# Reshaping a minibinder against a DUF985 domain protein

The target is a DUF985 domain-containing protein from Pseudomonadota, and the sequence used here may be a single domain of it.

Target sequence: MSIVKSLIEYHKMIPHPEGGHYVEVFKNKDVSHIYFLLEGHEHSHWHRITKNETVHFYSGDPLEIYTSKDGEEFETNQIGSNNNFIYSIEKNTWFAMKPKGKYSLIGCTVAPAFEFEDLELAPKDWKPSKFNLSLK

Starting minibinder, 88 residues: GVKIDEEELMAMSEEEAREYIEKAVEELEKEVAEKIKAGKVDPDKVYNMEALIGLILKYIAVAPNYEAKKDLYRSLVVVLKRLQRLLQ

Here is the predicted structure of the unmutated complex.
Amino acid sequence: MSIVKSLIEYHKMIPHPEGGHYVEVFKNKDVSHIYFLLEGHEHSHWHRITKNETVHFYSGDPLEIYTSKDGEEFETNQIGSNNNFIYSIEKNTWFAMKPKGKYSLIGCTVAPAFEFEDLELAPKDWKPSKFNLSLK
Amino acid sequence: GVKIDEEELMAMSEEEAREYIEKAVEELEKEVAEKIKAGKVDPDKVYNMEALIGLILKYIAVAPNYEAKKDLYRSLVVVLKRLQRLLQ
């Protein structure tokens, strides 16, 4: 059994519609935490939320995180290498994530706690206008 | 238009809530389709809300118990009302 399959089964993760697998590990009104696993053939789709989100690297290959505050310019950040383990995404920032290898296991913390009405999924095939990298 | 009352919904049995939500979603999706066809609403402005409705419904289908479903219904009501406002 692969390490990815073992992690998914052990933590009872389910498919996430924006890509990957996830499980909620804690939630109250002040904070929510999930495990999130992306395989190398997957990426999270462009989205934003109306609350701050912090991404924590736990295991696997480094994860690239792309952000855009204005929907035009973008920044690239990486966690899981060079002693970079955490990245905080300010509310209302577009972002997407892609593993640099076989998989990345991360934690996502949202405060106040995540609700689905906080989420905005980008239109199909949308990306920041200057984004010129491949998420495939 | 579709009338959605969160307090009534939260007081319903699980089967009543499911039927209430199914009817509300069906009626609102029909109105969206009609207004897009009539050119009265930009499809790109409603796409996100429709995608989010679909997403929340998927999570409701796999929720472990009725209390978890009720939390998701609250989120769904917010999104449905946002979509209604976009159709005005």

The site brings together two stretches of the target, Ile14 to Tyr22 and Glu115 to Pro123, where prolines, aromatic rings and leucines lie among glutamates. The binder faces it with helices 3 and 4.

All structures and binding outcomes here are computational estimates, with no experimental measurement behind them. Each step makes one or two substitutions in the parent sequence, meaning the best design so far.

## Step 1: Tyr59Ile and Ser75Lys

Tyr59Ile with Ser75Lys scores about level with the starting design. On helix 3, Tyr59 rests against the target's Pro17, Tyr22 and Phe116, and the smaller isoleucine gives up Tyr22. On helix 4, Ser75 hydrogen-bonds to target Glu117, whereas lysine lies against Phe116, near the like charge of Lys27.

Elsewhere, binder Tyr47 and Asn48 gain hydrogen bonds to the target backbone, while Arg82 loses its own and Val79 leaves target Glu117. These changes may cancel, and the parent sequence stays.

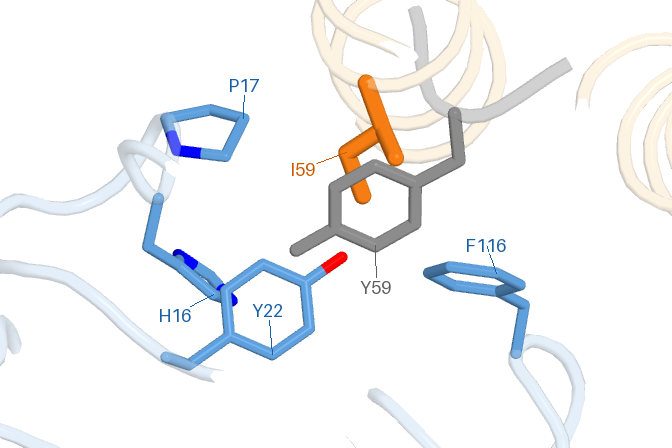
Tyr59Ile, with the old side chain in gray, the new one in orange, and target His16, Pro17, Tyr22 and Phe116 in blue. Here and below, any dashes link polar atoms that lie close in one sampled model; some don't hold up in repeat predictions, and the text doesn't count them.

## Step 2: Asn48Asp and Ser75Lys

Combining Asn48Asp with Ser75Lys is computed to be unfavorable, and the pair is dropped. The variant cannot be placed reliably on the target. In the parent sequence, Asn48 on helix 3 sits against target Glu120 and hydrogen-bonds to the Leu121 backbone. Aspartate lacks the amide donor and would put one negative charge beside another, which makes it the likelier culprit, although it is not tested alone.

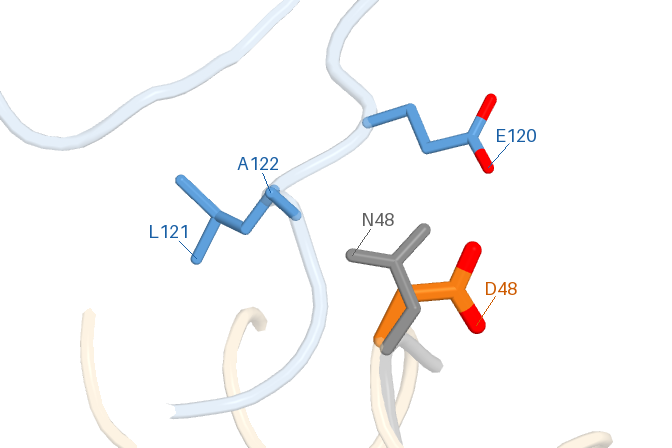
Asn48Asp beside target Glu120, Leu121 and Ala122.

## Step 3: Tyr47Gln and Leu52Phe

With Tyr47Gln and Leu52Phe, both on helix 3, the design scores far below the parent sequence. Tyr47 normally leans on target Pro123 and Leu52 on target Leu119, but no dependable complex emerges for the variant. Glutamine removes a ring from the proline, and phenylalanine may crowd a space suited to leucine. Either could contribute, and neither is kept.

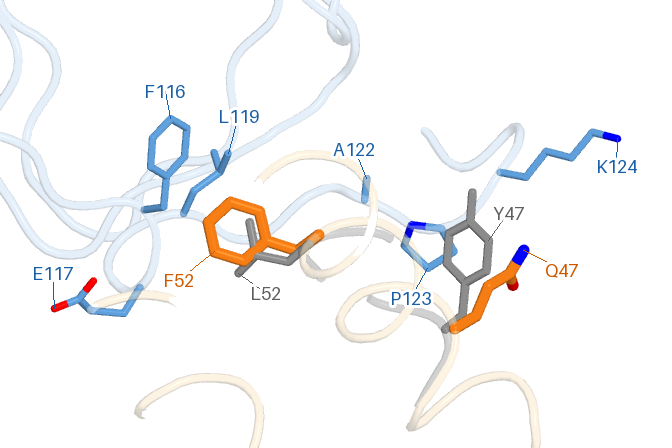
Leu52Phe and Tyr47Gln, overlaid on the earlier pose, with target residues including Phe116, Leu119 and Pro123.

## Step 4: Tyr47His and Tyr59Met

The variant carrying Tyr47His and Tyr59Met outperforms the parent sequence in silico and replaces it. His47 only grazes target Pro123, while Met59 preserves the tyrosine's contacts with target Pro17, Tyr22 and Phe116. Binder Asn48 adds a hydrogen bond to the target's Leu119 backbone, although Val79's packing and Arg82's hydrogen bond at target Glu117 disappear. Flexible, nonpolar methionine may settle more easily among the rings, but the gain belongs to the pair.

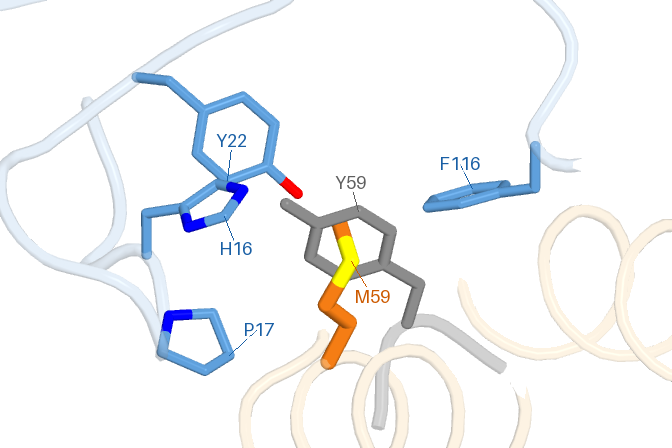
Tyr59Met among target His16, Pro17, Tyr22 and Phe116.

## Step 5: Leu52Gly

Leu52Gly gives a much poorer predicted binder and is discarded. The side chain that met target Leu119 is gone, and the binder's placement becomes uncertain. Glycine probably costs both hydrophobic burial and some of the stability of helix 3.

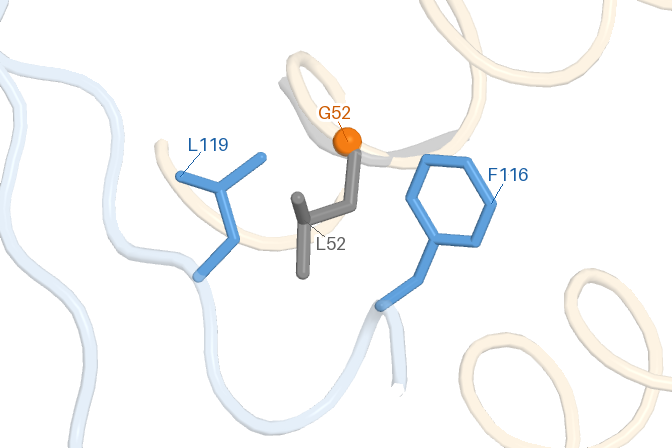
Leu52Gly, superimposed on the earlier pose, near target Phe116 and Leu119.

## Step 6: Val62Thr

Val62Thr makes essentially no computed difference, so valine stays. Either residue at this helix 3 position just brushes the target's Ile14 and Pro15. Threonine has nearly the shape of valine, and at so slight a contact its hydroxyl presumably matters little.

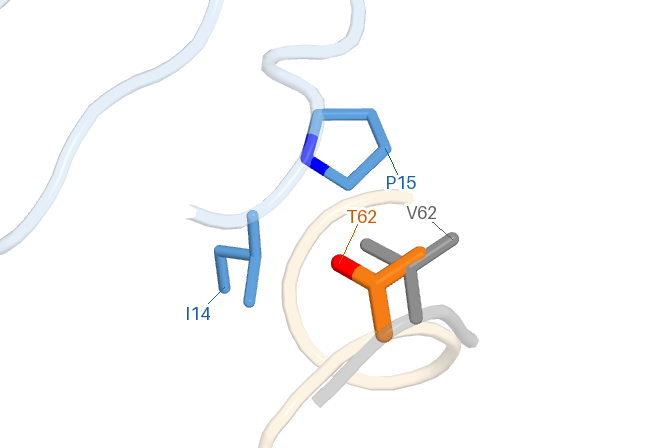
Val62Thr next to target Ile14 and Pro15.

## Step 7: Ile56Lys and Ser75Phe

Together, Ile56Lys and Ser75Phe are computed to be strongly unfavorable and are not retained. In the current parent sequence, Ile56 on helix 3 and Ser75 on helix 4 both touch target Phe116. The variant has no trustworthy bound model. Burying a charge against that ring could be costly, as could forcing a phenyl group into a serine's space.

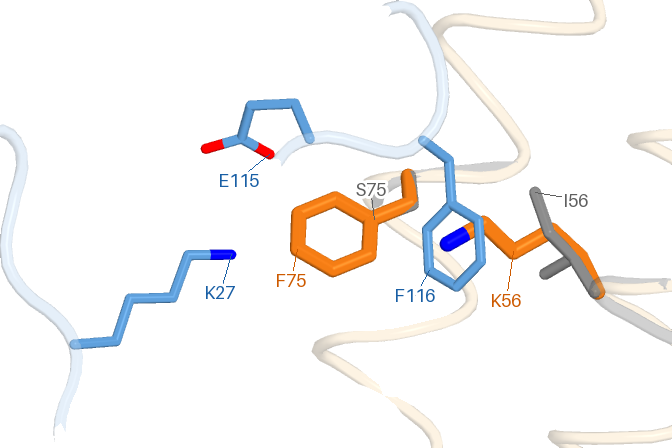
Ser75Phe and Ile56Lys, placed on the earlier pose, with target Lys27, Glu115 and Phe116.

## Step 8: Met59Trp

The Met59Trp variant is expected to be a far weaker binder, so methionine remains. Met59 fits against the target's Pro17, Tyr22 and Phe116, whereas with tryptophan the prediction finds no convincing arrangement. The rigid, fused rings are probably too large for this spot.

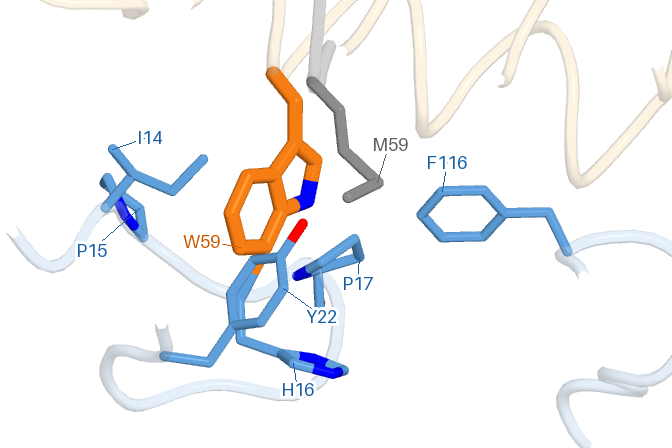
Met59Trp with the target's Ile14 to Pro17 stretch, Tyr22 and Phe116.

## Step 9: Leu52Tyr

Leu52Tyr underperforms by a wide margin in silico and is set aside. The binding geometry is too uncertain to say what replaces leucine's contact with target Leu119. Since glycine also does badly, as does the pair containing phenylalanine, the position seems to need a medium-sized aliphatic side chain.

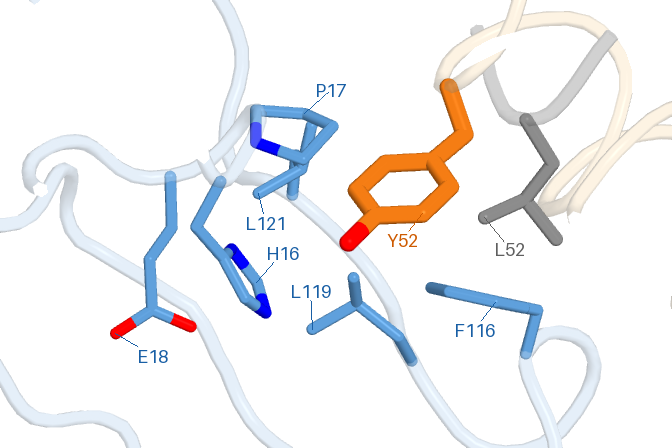
Leu52Tyr amid target residues including Pro17, Glu18, Phe116, Leu119 and Leu121.

## Step 10: Ile56Val

Ile56Val scores far below the parent sequence, which keeps its isoleucine. Valine still touches target Phe116, so the contacts do not explain a loss this large. One possibility is that removing a single carbon loosens the fit around the ring.

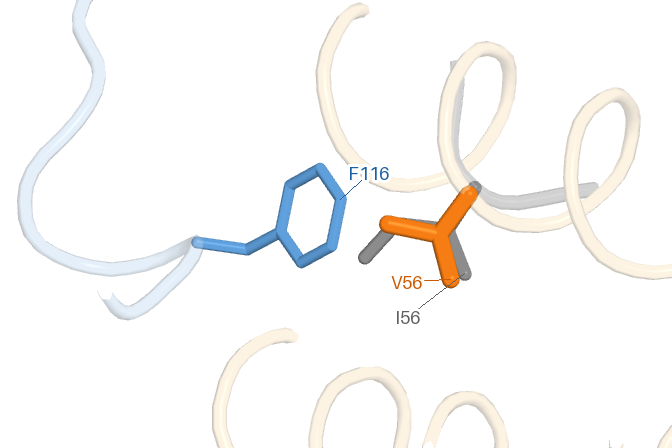
Ile56Val against target Phe116.

## Step 11: His47Leu and Ile56Val

Pairing His47Leu with Ile56Val also yields a much poorer predicted binder, and neither goes forward. Leu47 loses histidine's light touch on target Pro123, Val56 stays against target Phe116, and binder Asn48 loses its hydrogen bond to the target's Leu119 backbone. Valine alone already produces a large drop, so all we learn about leucine is that it does not rescue it.

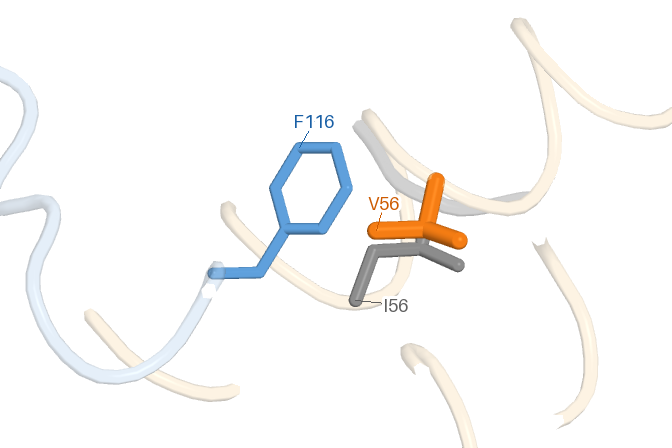
The Ile56Val substitution of this pair, with target Phe116.

## Step 12: Met59Phe

Met59Phe performs on a par with the parent sequence in silico and is not adopted. Phenylalanine retains target Pro17, Tyr22 and Phe116 and also reaches His16, while binder Leu55 shifts from target Pro17 to Glu18. A single nonpolar ring apparently fits where tryptophan does not, but the added contact brings no net benefit.

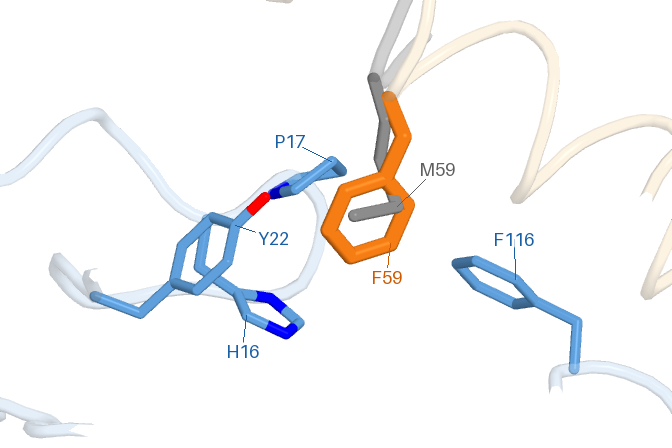
Met59Phe facing target His16, Pro17, Tyr22 and Phe116.

## Step 13: Val62Leu

Val62Leu is computed to be favorable and enters the parent sequence. Where valine only skims target Ile14 and Pro15, leucine makes firm contact with Pro15 and Pro17. Proline rings offer nonpolar surface, and the longer side chain probably closes a gap that neither valine nor threonine can span. Leucine's greater preference for helices may help too.

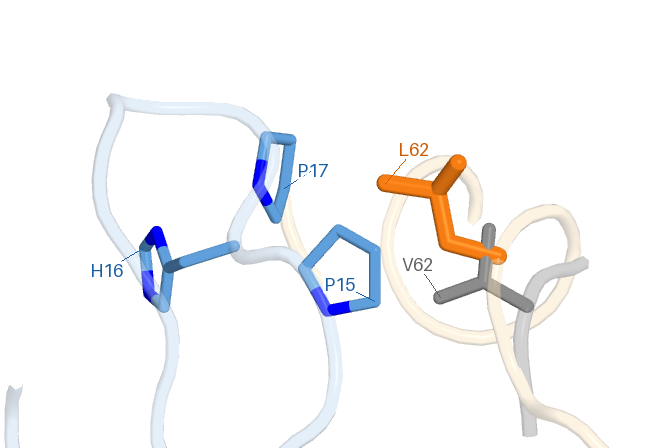
Val62Leu alongside target Pro15, His16 and Pro17.

## Step 14: Asn48Asp and Leu55Tyr

A design with Asn48Asp and Leu55Tyr is expected to be a much weaker binder and is rejected. In the parent sequence, Asn48 hydrogen-bonds to the target backbone at Leu119 and Leu121, and Leu55, further along helix 3, lies against Leu121. The variant lacks a reliable docking position. Aspartate again could disrupt the backbone pairing, and tyrosine's bulk may add to the damage.

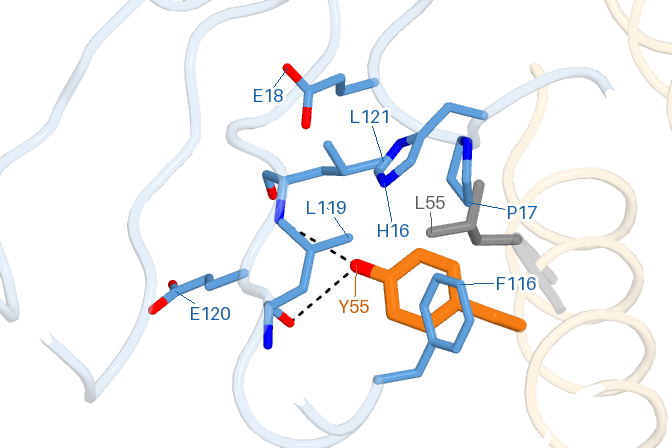
Leu55Tyr with nearby target residues, among them Pro17, Glu18, Phe116 and Leu121.

## Step 15: Leu62Trp and Leu72Val

Leu62Trp plus Leu72Val scores far below the parent sequence, which is unchanged. Leu62 covers target Pro15 and Pro17, and Leu72 on helix 4 makes glancing contact with target Phe116. The new side chains cannot be located with confidence relative to the target. Tryptophan may be too bulky for the prolines, or valine may weaken the binder's own helical packing.

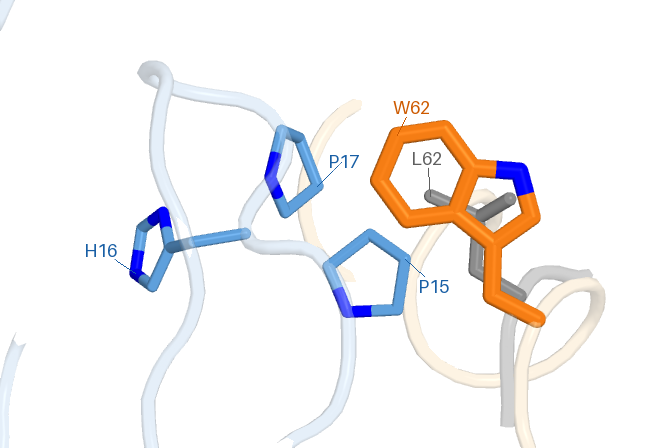
Leu62Trp near target Pro15, His16 and Pro17.

## Step 16: Ile56Leu and Leu62Glu

Ile56Leu with Leu62Glu underperforms in silico, and both are left behind. Leu56 still meets target Phe116, but Glu62 keeps only Pro15 of the target's proline pair, and binder Leu55 comes away from target Leu121. A carboxylate is plausibly a poor cover for proline rings, although the altered branching at position 56 could matter as well.

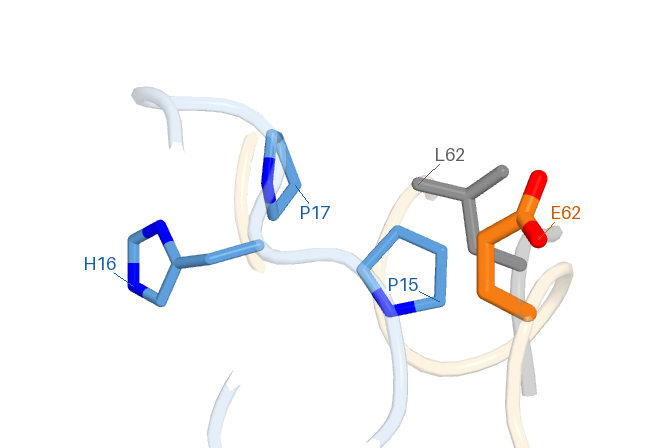
Leu62Glu beside target Pro15, His16 and Pro17.

## Step 17: Lys58Tyr and Leu62Val

Introducing Lys58Tyr with the reversion Leu62Val is computed to be highly unfavorable, so the parent sequence stands. On helix 3, Lys58 and Leu62 both contact target Pro17, with Leu62 also on Pro15. The variant sits differently, with Tyr58 on target Leu121 and Val62 on target Lys124. This suggests that the proline contacts help orient the binder, though the shift cannot be assigned to either substitution.

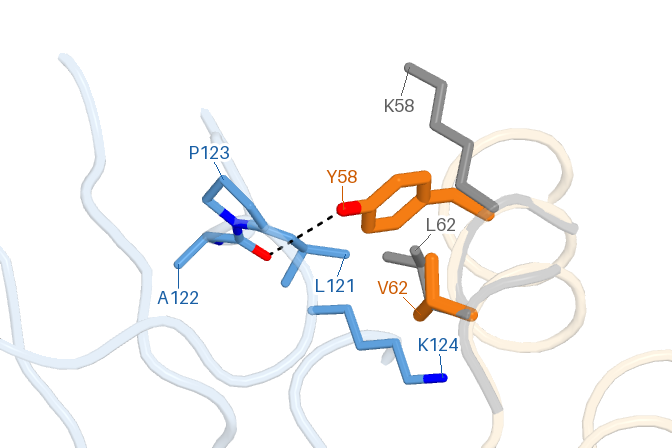
Leu62Val and Lys58Tyr, with the old binder overlaid on the new pose, near target Leu121, Ala122, Pro123 and Lys124.

## Step 18: Glu50Gln and Val78Lys

Glu50Gln and Val78Lys give a better predicted binder, which becomes the parent sequence. On helix 4, Val78 rests against target Glu117, whereas lysine forms a salt bridge with Glu115. Position 50 on helix 3 has no lasting target contact in either form, and binder Leu52 now also reaches target Leu121. The salt bridge is an attractive explanation, but both substitutions shift the binder's charge in the positive direction at an acidic site, and their effects are not separated.

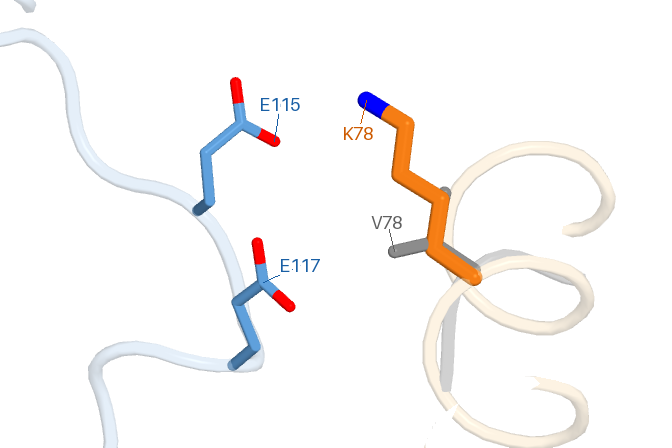
Val78Lys with target Glu115 and Glu117.

## Step 19: Met49Asp

Met49Asp scores above the parent sequence and is kept. Neither side chain at this helix 3 position engages the target consistently, so direct contacts do not account for the gain. Binder Arg82 does recover its packing and backbone hydrogen bond with target Glu117, which hints at an indirect adjustment in how the helices sit. Because this substitution adds an acid, net charge alone looks like a poor guide.

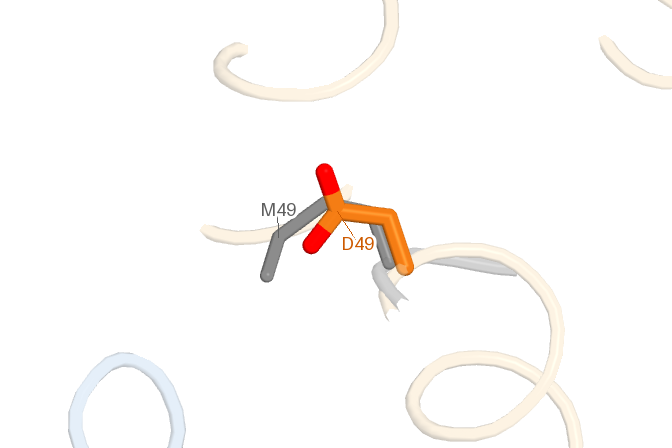
Met49Asp on the binder, with no target residue close enough to be drawn.

## The resulting design and what the target wants

The best design is that of step 19, which carries Tyr47His, Met49Asp, Glu50Gln, Tyr59Met, Val62Leu and Val78Lys. It scores far above the starting design, and its interface is predicted with confidence.

Final sequence: GVKIDEEELMAMSEEEAREYIEKAVEELEKEVAEKIKAGKVDPDKVHNDQALIGLILKMIALAPNYEAKKDLYRSLVKVLKRLQRLLQ

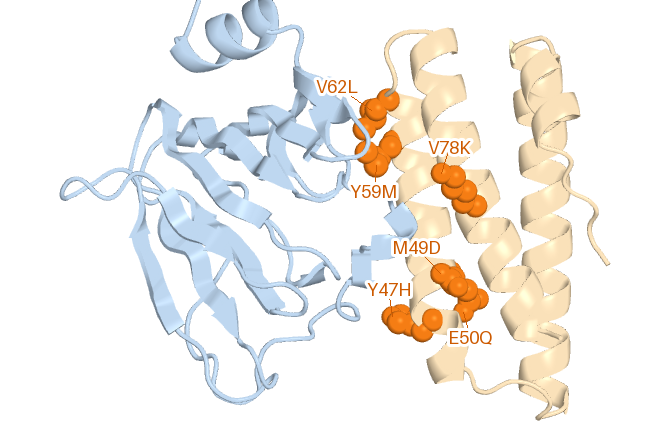
The whole final complex, with the target in pale blue, the binder in pale orange, and side chains that differ from the start as orange spheres.

The predictions favor a closely fitted, mostly aliphatic face on helix 3. Binder Leu52 lies on target Leu119 and Leu121, and binder Leu55 spans target Pro17, Glu18 and Leu121. Target Phe116 is met by the binder's Ile56, Met59, Leu72 and Ser75. Position 56 does best with isoleucine, whereas position 59 accepts methionine or phenylalanine. At position 62, leucine has the reach to cover target Pro15 and Pro17, flanked by binder Lys58 on Pro17 and binder Pro64 on target Ile14.

Around this core, the favored designs have polar partners for the target's backbone and acids. Binder Asn48 offers an amide to the backbone of target Leu119 and Leu121. On helix 4, the long basic side chains of Lys78 and Arg82 engage target Glu115 and Glu117, although neither is tested in isolation. A position off the interface, such as 49, can also matter.

The clearest things to avoid, by these predictions, are glycine or tyrosine at binder position 52, valine at 56 and tryptophan at 59. Paired substitutions argue less directly against aspartate at 48, a charge at 56 or 62, and large aromatic rings at 55, 58, 62 or 75.